Interviewer: How does an antibody grip a surface where oily side chains sit among hydroxyls and acids, which are costly to bury without polar partners? That is the problem on this Cupin 2 conserved barrel domain-containing protein.

The target sequence is: MESPPDVGVVFDHGSRITHGDAANVKKPFDAVALTMHELSPSTDYRLPRHIHMSIDTTRLVDERIMILHGVGLVEMAGEVFAVAPGSLVTTVGGVPHTFTACPAGVRLPHGIVSTGTFTMVYEYEEPTSFFPTKSTTVVKNAADYEPWEGSLDEIKFPKLTAGEVSRKGE

The starting antibody Fv is: VH: EVQLQQSGPELVKPGASVKISCKTSGYTFTDYNMYWVKQSHGKSLEWIGGIYLIQNQISYNQNFKGKATLTVDRSSSTAYMELRSLTSEDSAVYYCARGRIGYLFPMDHWGQGTSVTVSS VL: DIVMTQSQKFMSTSVGDRVSVTCKASQNVYKFLAWYQQKPGQSPKALIYSASKRYSGVPDRFTGSGSGTDFTLTISNVQSEDLAEYFCQQSRGAPTTFGGGTKLEIK

Predicted complex (target, then binder):
């Protein structure tokens, strides 16, 4: 697990995680939903791994996410990163991804300590839904998507302790 | 196994409001969208709206904006629909139904239905 | 709104027969079409999604076909318990809409 980089991460598949002055937003957000994600016994919020496709399932759909408060964990094509306020996550269509709140007590650069919650805003390139997948491999064409018909619990973000998150960051 | 248990029949006067409950069990509440459907007197089905739990979104059929209000209680895995300013046109059977995330609208399990009768 | 039309409101058949229920969409819904069975006095039961995919527990005598605007639910080897009304639903866009239903009677 990696802390948010000062200069950002650009993946081979074109997705990005950027933070602070390194964030490069090429267009403004023009469709926004504010969602609070919180990790606790009663709200154990963990998304199933998924991709986004157009409603008619013919196109892969990009997503942009900005972290406003708290710390989240993102899995992007099988790799896990911590994302702090001011982080921008751009997910290229077809890249399997999921989120959860970072457990409380994890230390990050610049004096940030996770609280067990985070808030984010997000936007899709076009209308979409959640398309569950067991695979962490990038789906390159919408026609290649294999629907996951099994239990969604099998593909939810793993529960992690603060100790587990901190060790991976070292 | 999967159960969507709706509250019992309602006999009400015009102008009143009713709140129908849909208590769920046997599955993870947030893995599914929750929909409400109206079936008038032996007629077709009409979608009222849906709560997209994982996205924290509510969407209404335009025909039911102002008539229906959809809410959930996540701690009890229960969905609610309130119908207000009832008229005889609102007499129908109302269903809750779930649809797995990953599919936009298909409804794989339905509640038993709640009959609402509006009479003076 | 996308209008779903089931032109046959009633159909009569016999045990062992093959019957087809048709559904037409007012615009392209691709494969986003579902079928439901509603027996007298009961709530709807899901049969088919994505035009042709059966839900678990649905007998294989129920088959869905079609894409675009024209869809068919075929019931082969009709059984007495298939007495019901059958509805199609477009799942392409909001508001999701249903056909008017086709009542299947068994002689």
């Amino acid at each position: 697990m990696e802390s948010p980089p000062d200069v950002g991460v650009v993946f081979d598949h074109g997705s990005r995680i950027t933070h602070g002055d390194a964030a490069n937003v090429k267009k403004p957000f023009d469709a926004v939903a504010l969602t609070m994600h919180e990790l606790s016994p009663s709200t154990d919020y963990r998304l199933p791994r998924h991709i986004h496709m157009s409603i008619d399932t013919t196109r892969l759909v990009d997503e942009r996410i900005m972290i406003l408060h708290g710390v989240g964990l993102v899995e992007m094509a099988g790799e896990v990163f911590a994302v702090a306020p001011g982080s921008l996550v751009t997910t290229v269509g077809g890249v399997p991804h999921t989120f959860t709140a970072c457990p409380a007590g994890v230390r990050l650069p610049h004096g940030i300590v996770s609280t067990g919650t985070f808030t984010m805003v997000y936007e899709y390139e076009e209308p979409t839904s959640f398309f569950p997948t067991k695979s962490t491999t990038v789906v390159k064409n919408a026609a290649d998507y294999e629907p996951w018909e099994g239990s969604l619990d099998e593909i939810k973000f793993p529960k992690l302790t603060a100790g587990e998150v901190s060790r991976k960051g070292e | 196994e999967v159960q969507l248990q709706q509250s019992g029949p309602e006999l009400v006067k015009p102008g009143a409001s009713v709140k129908i409950s849909c208590k769920t069990s046997g599955y993870t509440f947030t893995d599914y969208n929750m929909y409400w459907v109206k079936q008038s007197h032996g007629k077709s089905l009409e979608w009222i709206g849906g709560i997209y739990l994982i996205q924290n979104q509510i969407s209404y059929n335009q025909n039911f904006k102002g008539k229906a209000t959809l809410t959930v209680d996540r701690s009890s895995s229960t969905a609610y629909m309130e119908l207000r300013s009832l008229t005889s046109e609102d007499s129908a059977v109302y269903y809750c139904a779930r649809g797995r995330i990953g599919y936009l609208f298909p409804m794989d399990h339905w509640g038993q239905g709640t009959s609402v009768t509006v009479s003076s | 709104d996308i209008v779903m039309t089931q032109s046959q409101k009633f159909m009569s058949t016999s045990v062992g027969d093959r019957v087809s229920v048709t559904c037409k969409a007012s615009q392209n819904v691709y494969k986003f079409l579902a079928w439901y069975q509603q027996k007298p006095g009961q709530s709807p039961k899901a049969l088919i999604y994505s035009a042709s995919k059966r839900y678990s527990g649905v007998p294989d005598r129920f088959t869905g076909s079609g894409s675009g605007t024209d869809f068919t639910l075929t019931i082969s080897n009709v059984q007495s318990e298939d007495l019901a009304e059958y509805f199609c639903q477009q799942s392409r866009g909001a508001p999701t809409t249903f056909g008017g239903g086709t009542k299947l009677e068994i002689k």

Designer: Every structure and binding verdict here is predicted from a model, not measured. Numbering runs sequentially along each chain. Antibody residues are marked heavy or light, and all others are the target's. The reference is the best design so far.

Interviewer: Describe how the heavy R100K, heavy Y103I variant binds compared with the start.

Designer: Far more weakly, by prediction. In CDR-H3, heavy R100 hydrogen-bonds to the backbone of W148, E149 and G150, and heavy Y103 bonds to E149. Lysine has fewer donors and isoleucine's side chain has none, which may loosen this anchorage, though the variant has no reliable pose.

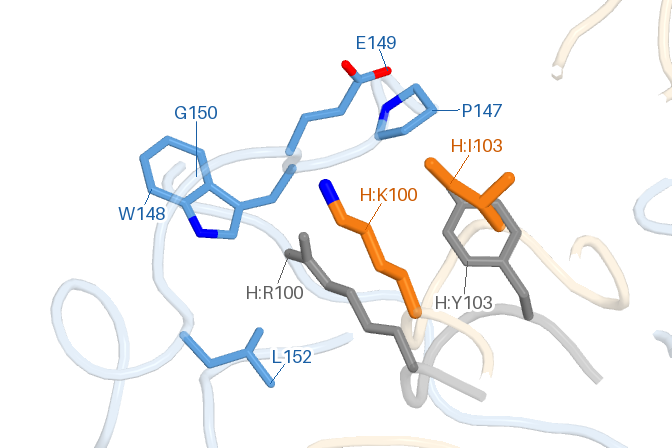
Heavy R100K and heavy Y103I, old side chains gray and new ones orange, appear beside target W148, E149 and G150 in blue. Throughout, dashed lines are the polar contacts of just the one model drawn; the discussion ignores those that don't recur across predictions.

Interviewer: Is the variant with heavy T28V, heavy D31E, heavy R100K and heavy L104I a stronger binder?

Designer: No, it is predicted weaker. In the reference, heavy T28 grazes the target, heavy D31 forms a salt bridge with K156, and heavy L104 rests on I55. The new contacts are uncertain. Losing the arginine again is one possible cause among four.

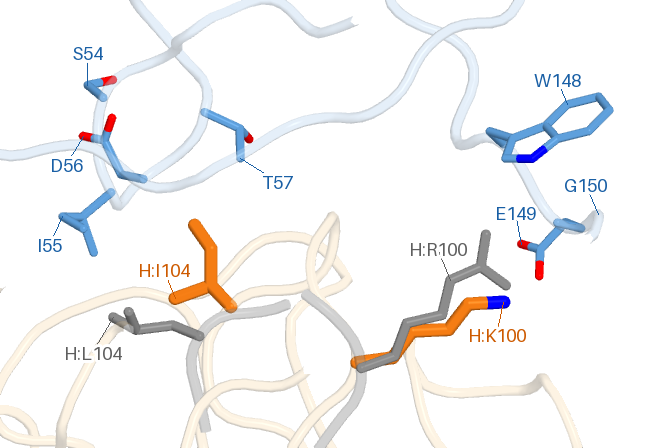
Heavy R100K and heavy L104I are shown with target I55, W148, E149 and G150.

Interviewer: Should heavy D31N, heavy Q55A, heavy Y103F and heavy L104P together keep, gain or lose binding?

Designer: A large gain is expected, and this becomes the reference. The pose shifts. In CDR-H2, heavy A55 nestles against Y124, S129 and F130, where glutamine met only F130. Heavy P104 adds T57 and F131 to the I55 contact, and heavy F103 trades a hydrogen bond for packing against P147 and E149. Heavy N31 keeps L152, shedding both the K156 salt bridge and a like-charge encounter with D153.

Heavy Y52 now reaches I55 and S129, and heavy Q57 reaches Y124, while heavy R100 loses its bonds to W148 and G150. Closer packing seems to outweigh the lost polar contacts, but no single replacement can take the credit.

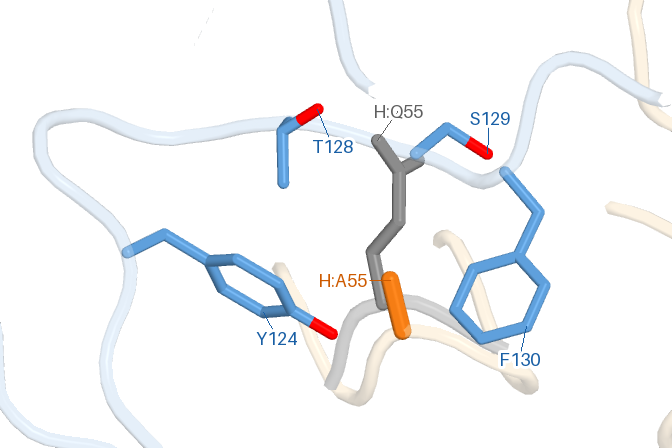
Heavy Q55A is shown with target Y124, S129 and F130, the old binder laid onto the new pose.

Interviewer: Would the heavy Y52N, light Y49N variant be preferred for engaging the target?

Designer: No, the predictions strongly favor the reference. There, heavy Y52 lies against I55 and S129, while the framework residue light Y49 touches and hydrogen-bonds to E149. Asparagine may be too short for either job, though the variant cannot be placed with confidence.

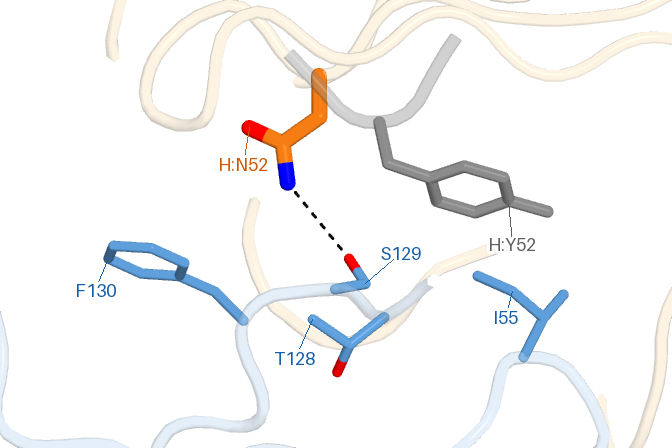
Heavy Y52N is shown with target I55, S129 and F130.

Interviewer: Is the variant with heavy Q57K, heavy I101L, heavy F103I and heavy P104I going to bind worse?

Designer: Yes, far worse in the model, with no dependable pose. These positions cover much of the site, from Y124 to the P132 and L152 beside heavy I101. Removing both an aromatic ring and proline's backbone constraint could reshape CDR-H3, but the effects cannot be separated.

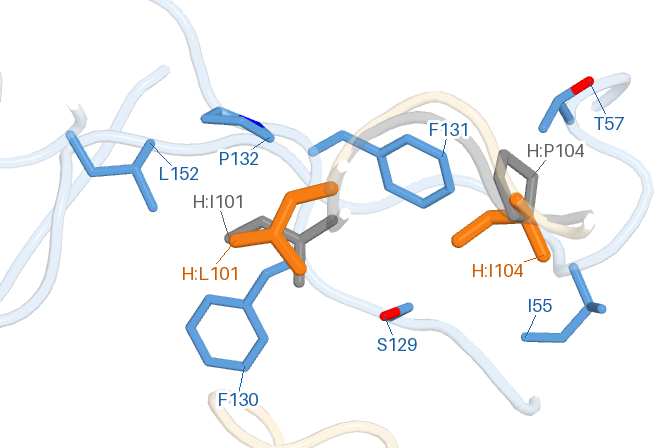
Heavy I101L and heavy P104I are shown with target I55, F131, P132 and L152.

Interviewer: Is the heavy Y52E, light R92K variant worth pursuing for binding?

Designer: No, it is computed to bind worse. Heavy E52 gains hydrogen bonds to S129 and the F130 backbone but leaves I55. Light K92 settles against D56, which arginine only brushed. Meanwhile heavy A55 loses S129 and F130, and heavy P104 loses T57. The new bonds apparently fail to repay the lost packing.

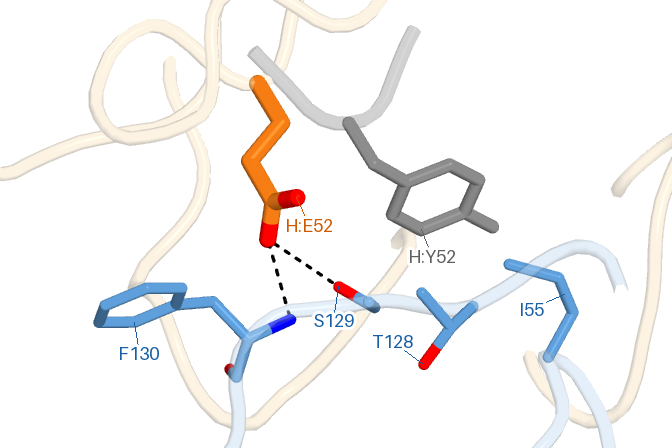
Heavy Y52E is shown with target I55, S129 and F130.

Interviewer: How does the heavy Y52S, heavy F105Y variant compare with the reference?

Designer: It is predicted to bind more weakly. Heavy S52 hydrogen-bonds to S129 but no longer reaches I55, whereas heavy position 105 touches I55 with either ring. Again, a bond to S129 seems a poor exchange for tyrosine's broad surface, although the added hydroxyl on heavy Y105 might also cost something.

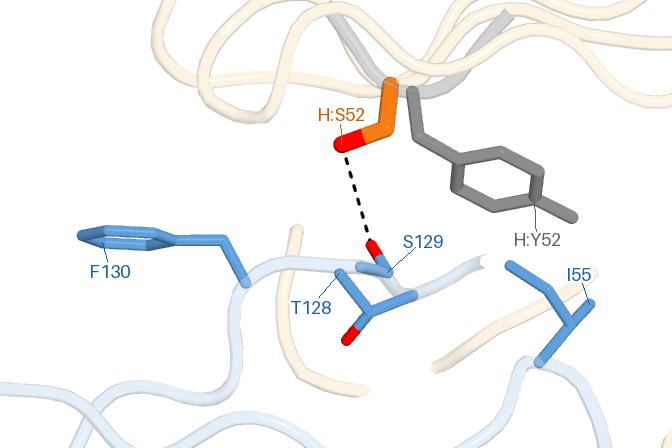
Heavy Y52S is shown with target I55, T128 and S129.

Interviewer: Do heavy I54F, heavy A55I, heavy G102D and light G93K make a stronger binder?

Designer: No, a much weaker one is predicted, without a trustworthy pose. In the reference, heavy I54 and heavy A55 both touch F130, and heavy G102 bonds to it backbone to backbone. Light G93 merely skims D56. Enlarging three neighbors of F130 at once plausibly crowds it.

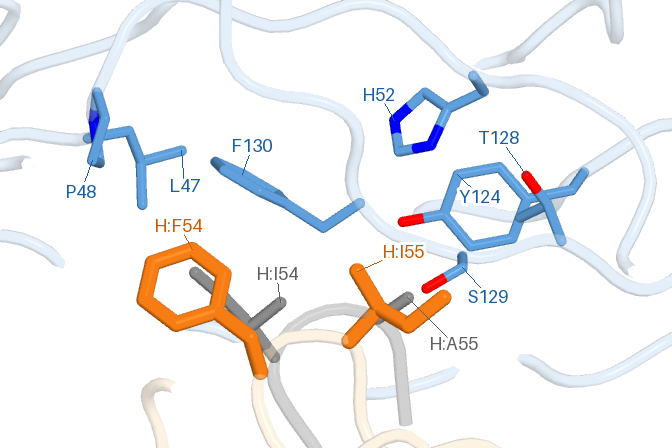
Heavy A55I and heavy I54F are shown with target P48, Y124 and F130.

Interviewer: Is the heavy A55Q, heavy F103L variant expected to keep, gain or lose binding?

Designer: It is expected to lose a great deal, and its contacts are unresolved. The restored glutamine may not fit where alanine sits in the shifted pose, and leucine lacks the flat face that heavy F103 offers P147 and E149.

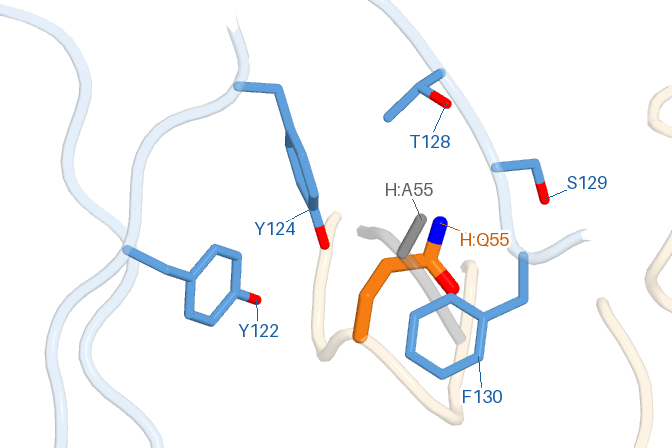
Heavy A55Q is shown with target Y124, S129 and F130.

Interviewer: Would a variant with heavy Y52S, heavy A55F, heavy Q57K and heavy F105Y be preferred?

Designer: No, the reference binds far better in the model. Heavy Y52S with heavy F105Y is already unfavorable. Adding bulk at heavy position 55 and charge at heavy position 57, both beside Y124, may deepen the loss, but no clear pose confirms that.

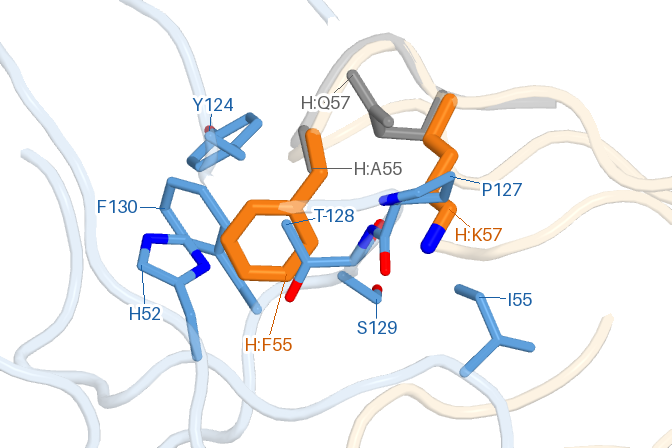
Heavy A55F and heavy Q57K are shown with target Y124, T128 and F130, the variant laid onto the earlier design's pose.

Interviewer: Is the heavy I54L, light G93A variant going to bind worse?

Designer: No, it is predicted to bind better and becomes the reference. Heavy L54 keeps F130 but loses P48 in this model, and light A93 grazes D56 just as glycine did. The gains lie elsewhere: heavy N33 hydrogen-bonds to S129, heavy A55 reaches T128, and light R92 bonds to the D56 backbone. Moving a branch point and adding a methyl may let the loops settle better, with either replacement responsible, or both.

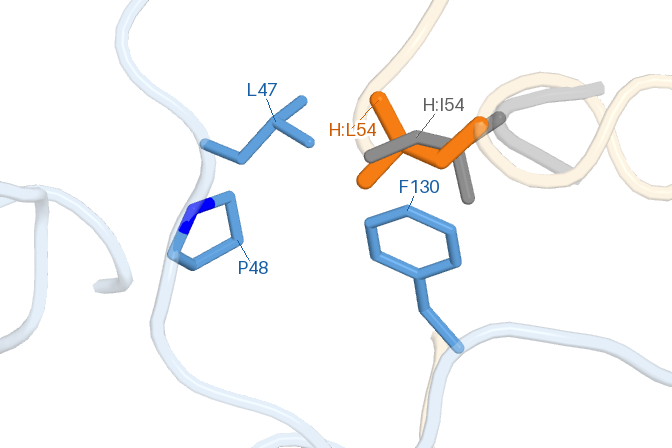
Heavy I54L is shown with target L47, P48 and F130.

Interviewer: Is the heavy L54I, heavy A55T variant worth pursuing?

Designer: No, its computed binding is worse. Heavy I54 still touches F130, and heavy T55 keeps alanine's partners while adding a hydrogen bond to the T128 backbone. Heavy Q57, however, loses its contact with T128. Branching near the backbone may suit this loop less well, but the contacts explain little.

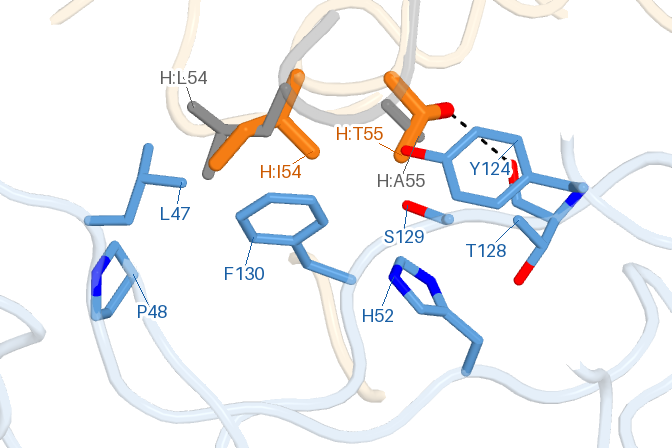
Heavy A55T and heavy L54I are shown with target Y124, T128 and F130.

Interviewer: Describe binding for the variant with heavy A55F, heavy G102D, heavy F103L and light F32P.

Designer: It is predicted to be far weaker than the reference, and its placement is uncertain. All three heavy replacements recur from earlier poor variants, suggesting crowding near F130 or poorer cover of P147. Light F32 has no consistent target contact, though proline could distort its loop.

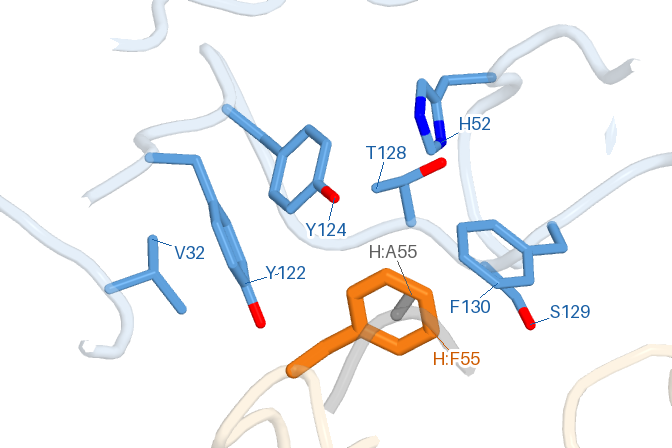
Heavy A55F is shown with target Y124, T128, S129 and F130.

Interviewer: Is the heavy Y52R, heavy L54G variant a stronger binder?

Designer: No, much weaker by prediction, with no settled pose. Glycine removes the side chain that heavy L54 lays against F130, and arginine brings charge to a position beside the oily I55. Both could undermine the grip of CDR-H2.

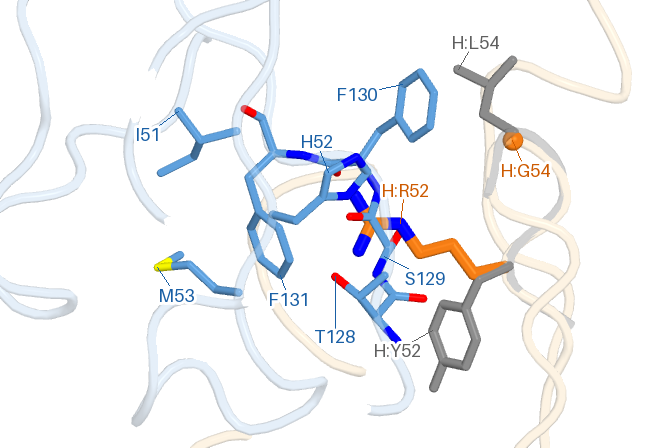
Heavy Y52R and heavy L54G are shown with target S129, F130 and F131, the variant laid onto the earlier design's pose.

Interviewer: Should the heavy I101P, heavy F103Y variant keep, gain or lose binding?

Designer: It is expected to keep about the same binding, so the reference stays. Heavy P101 touches P132 and L152 as isoleucine does. Heavy Y103 preserves the ring's packing and adds a hydrogen bond to E149. Elsewhere, heavy P104 picks up contact with I55, while heavy N33 loses its S129 bond. These changes may simply cancel.

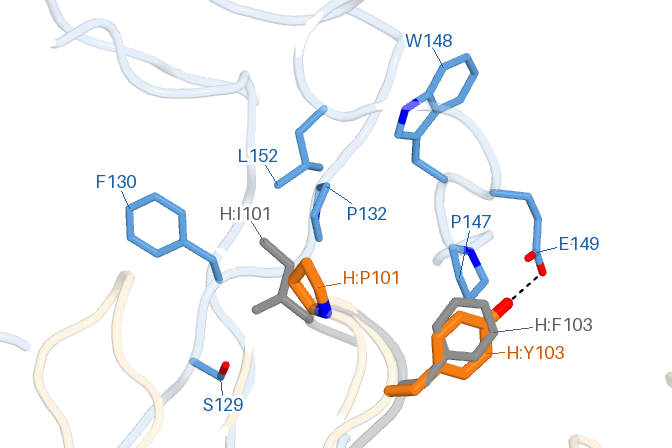
Heavy I101P and heavy F103Y are shown with target P132, P147, E149 and L152.

Interviewer: Would the heavy I101L, heavy P106A variant be preferred over the reference?

Designer: Yes, it is predicted to bind better, and both replacements carry forward. Heavy L101 keeps P132 and exchanges L152 for F130. Light R92 gains a hydrogen bond to T57, although heavy G102 loses its backbone bond to F130. Heavy position 106 makes no lasting target contact before or after, so any contribution probably comes through loop shape.

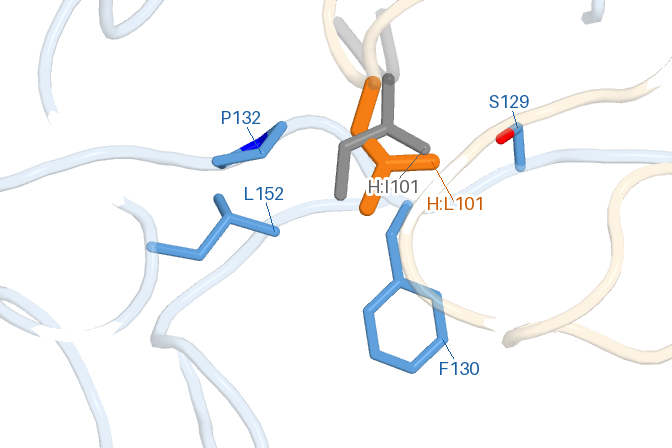
Heavy I101L is shown with target F130, P132 and L152.

Interviewer: Is the heavy Y52R, light R92T variant going to bind worse?

Designer: Yes, far worse in the model. Heavy R52 still touches I55 and S129, but light T92 only skims the target, forfeiting arginine's hydrogen bonds to T57 and the D56 backbone. Heavy N33 also loses S129, and heavy Q57 loses T128. The damage appears to involve both chains.

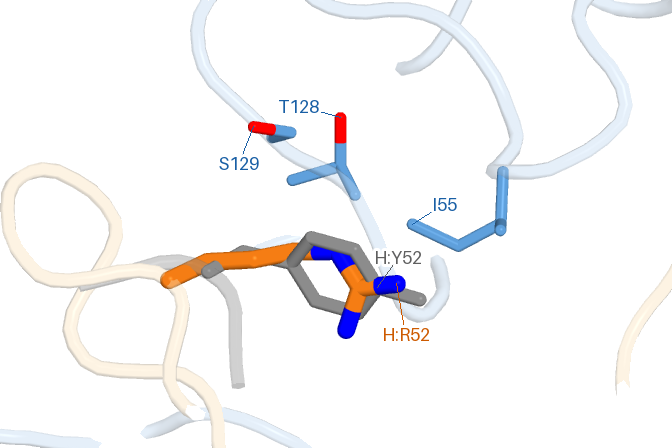
Heavy Y52R is shown with target I55, T128 and S129.

Interviewer: Which design is best overall?

Designer: The one carrying heavy D31N, heavy I54L, heavy Q55A, heavy I101L, heavy Y103F, heavy L104P, heavy P106A and light G93A. It is predicted to bind far better than the start, with a confidently modeled interface.

Its sequence is: VH: EVQLQQSGPELVKPGASVKISCKTSGYTFTNYNMYWVKQSHGKSLEWIGGIYLLANQISYNQNFKGKATLTVDRSSSTAYMELRSLTSEDSAVYYCARGRLGFPFAMDHWGQGTSVTVSS VL: DIVMTQSQKFMSTSVGDRVSVTCKASQNVYKFLAWYQQKPGQSPKALIYSASKRYSGVPDRFTGSGSGTDFTLTISNVQSEDLAEYFCQQSRAAPTTFGGGTKLEIK

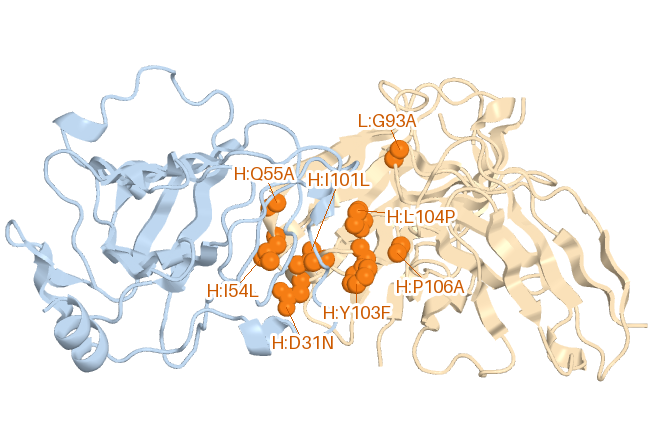
The whole final complex shows the target in pale blue and the binder in pale orange, with side chains that differ from the start as orange spheres.

Interviewer: What does this target want from a binder?

Designer: The predictions favor close nonpolar packing around F130: leucine at heavy 54 against P48 and F130, leucine at heavy 101 against F130 and P132, and a small alanine at heavy 55 beside Y124 and the T128 to F130 stretch. Rings cover the neighboring patches, with heavy Y52 and heavy F105 on I55, heavy P104 on T57 and F131, and heavy F103 on P147 and E149, where tyrosine also seems tolerated.

They also favor partners for the polar groups. In the final model, heavy R100 and light K53 form salt bridges with E149, and light Y49 hydrogen-bonds to it. Heavy N33 bonds to S129, and light R92 to T57 and the D56 backbone.

They argue against enlarging heavy A55, replacing heavy Y52 with a small polar or charged residue, making heavy 103 aliphatic, or giving up either arginine, although each warning rests on combined replacements. On this surface, an extra hydrogen bond is not expected to help when it costs packing.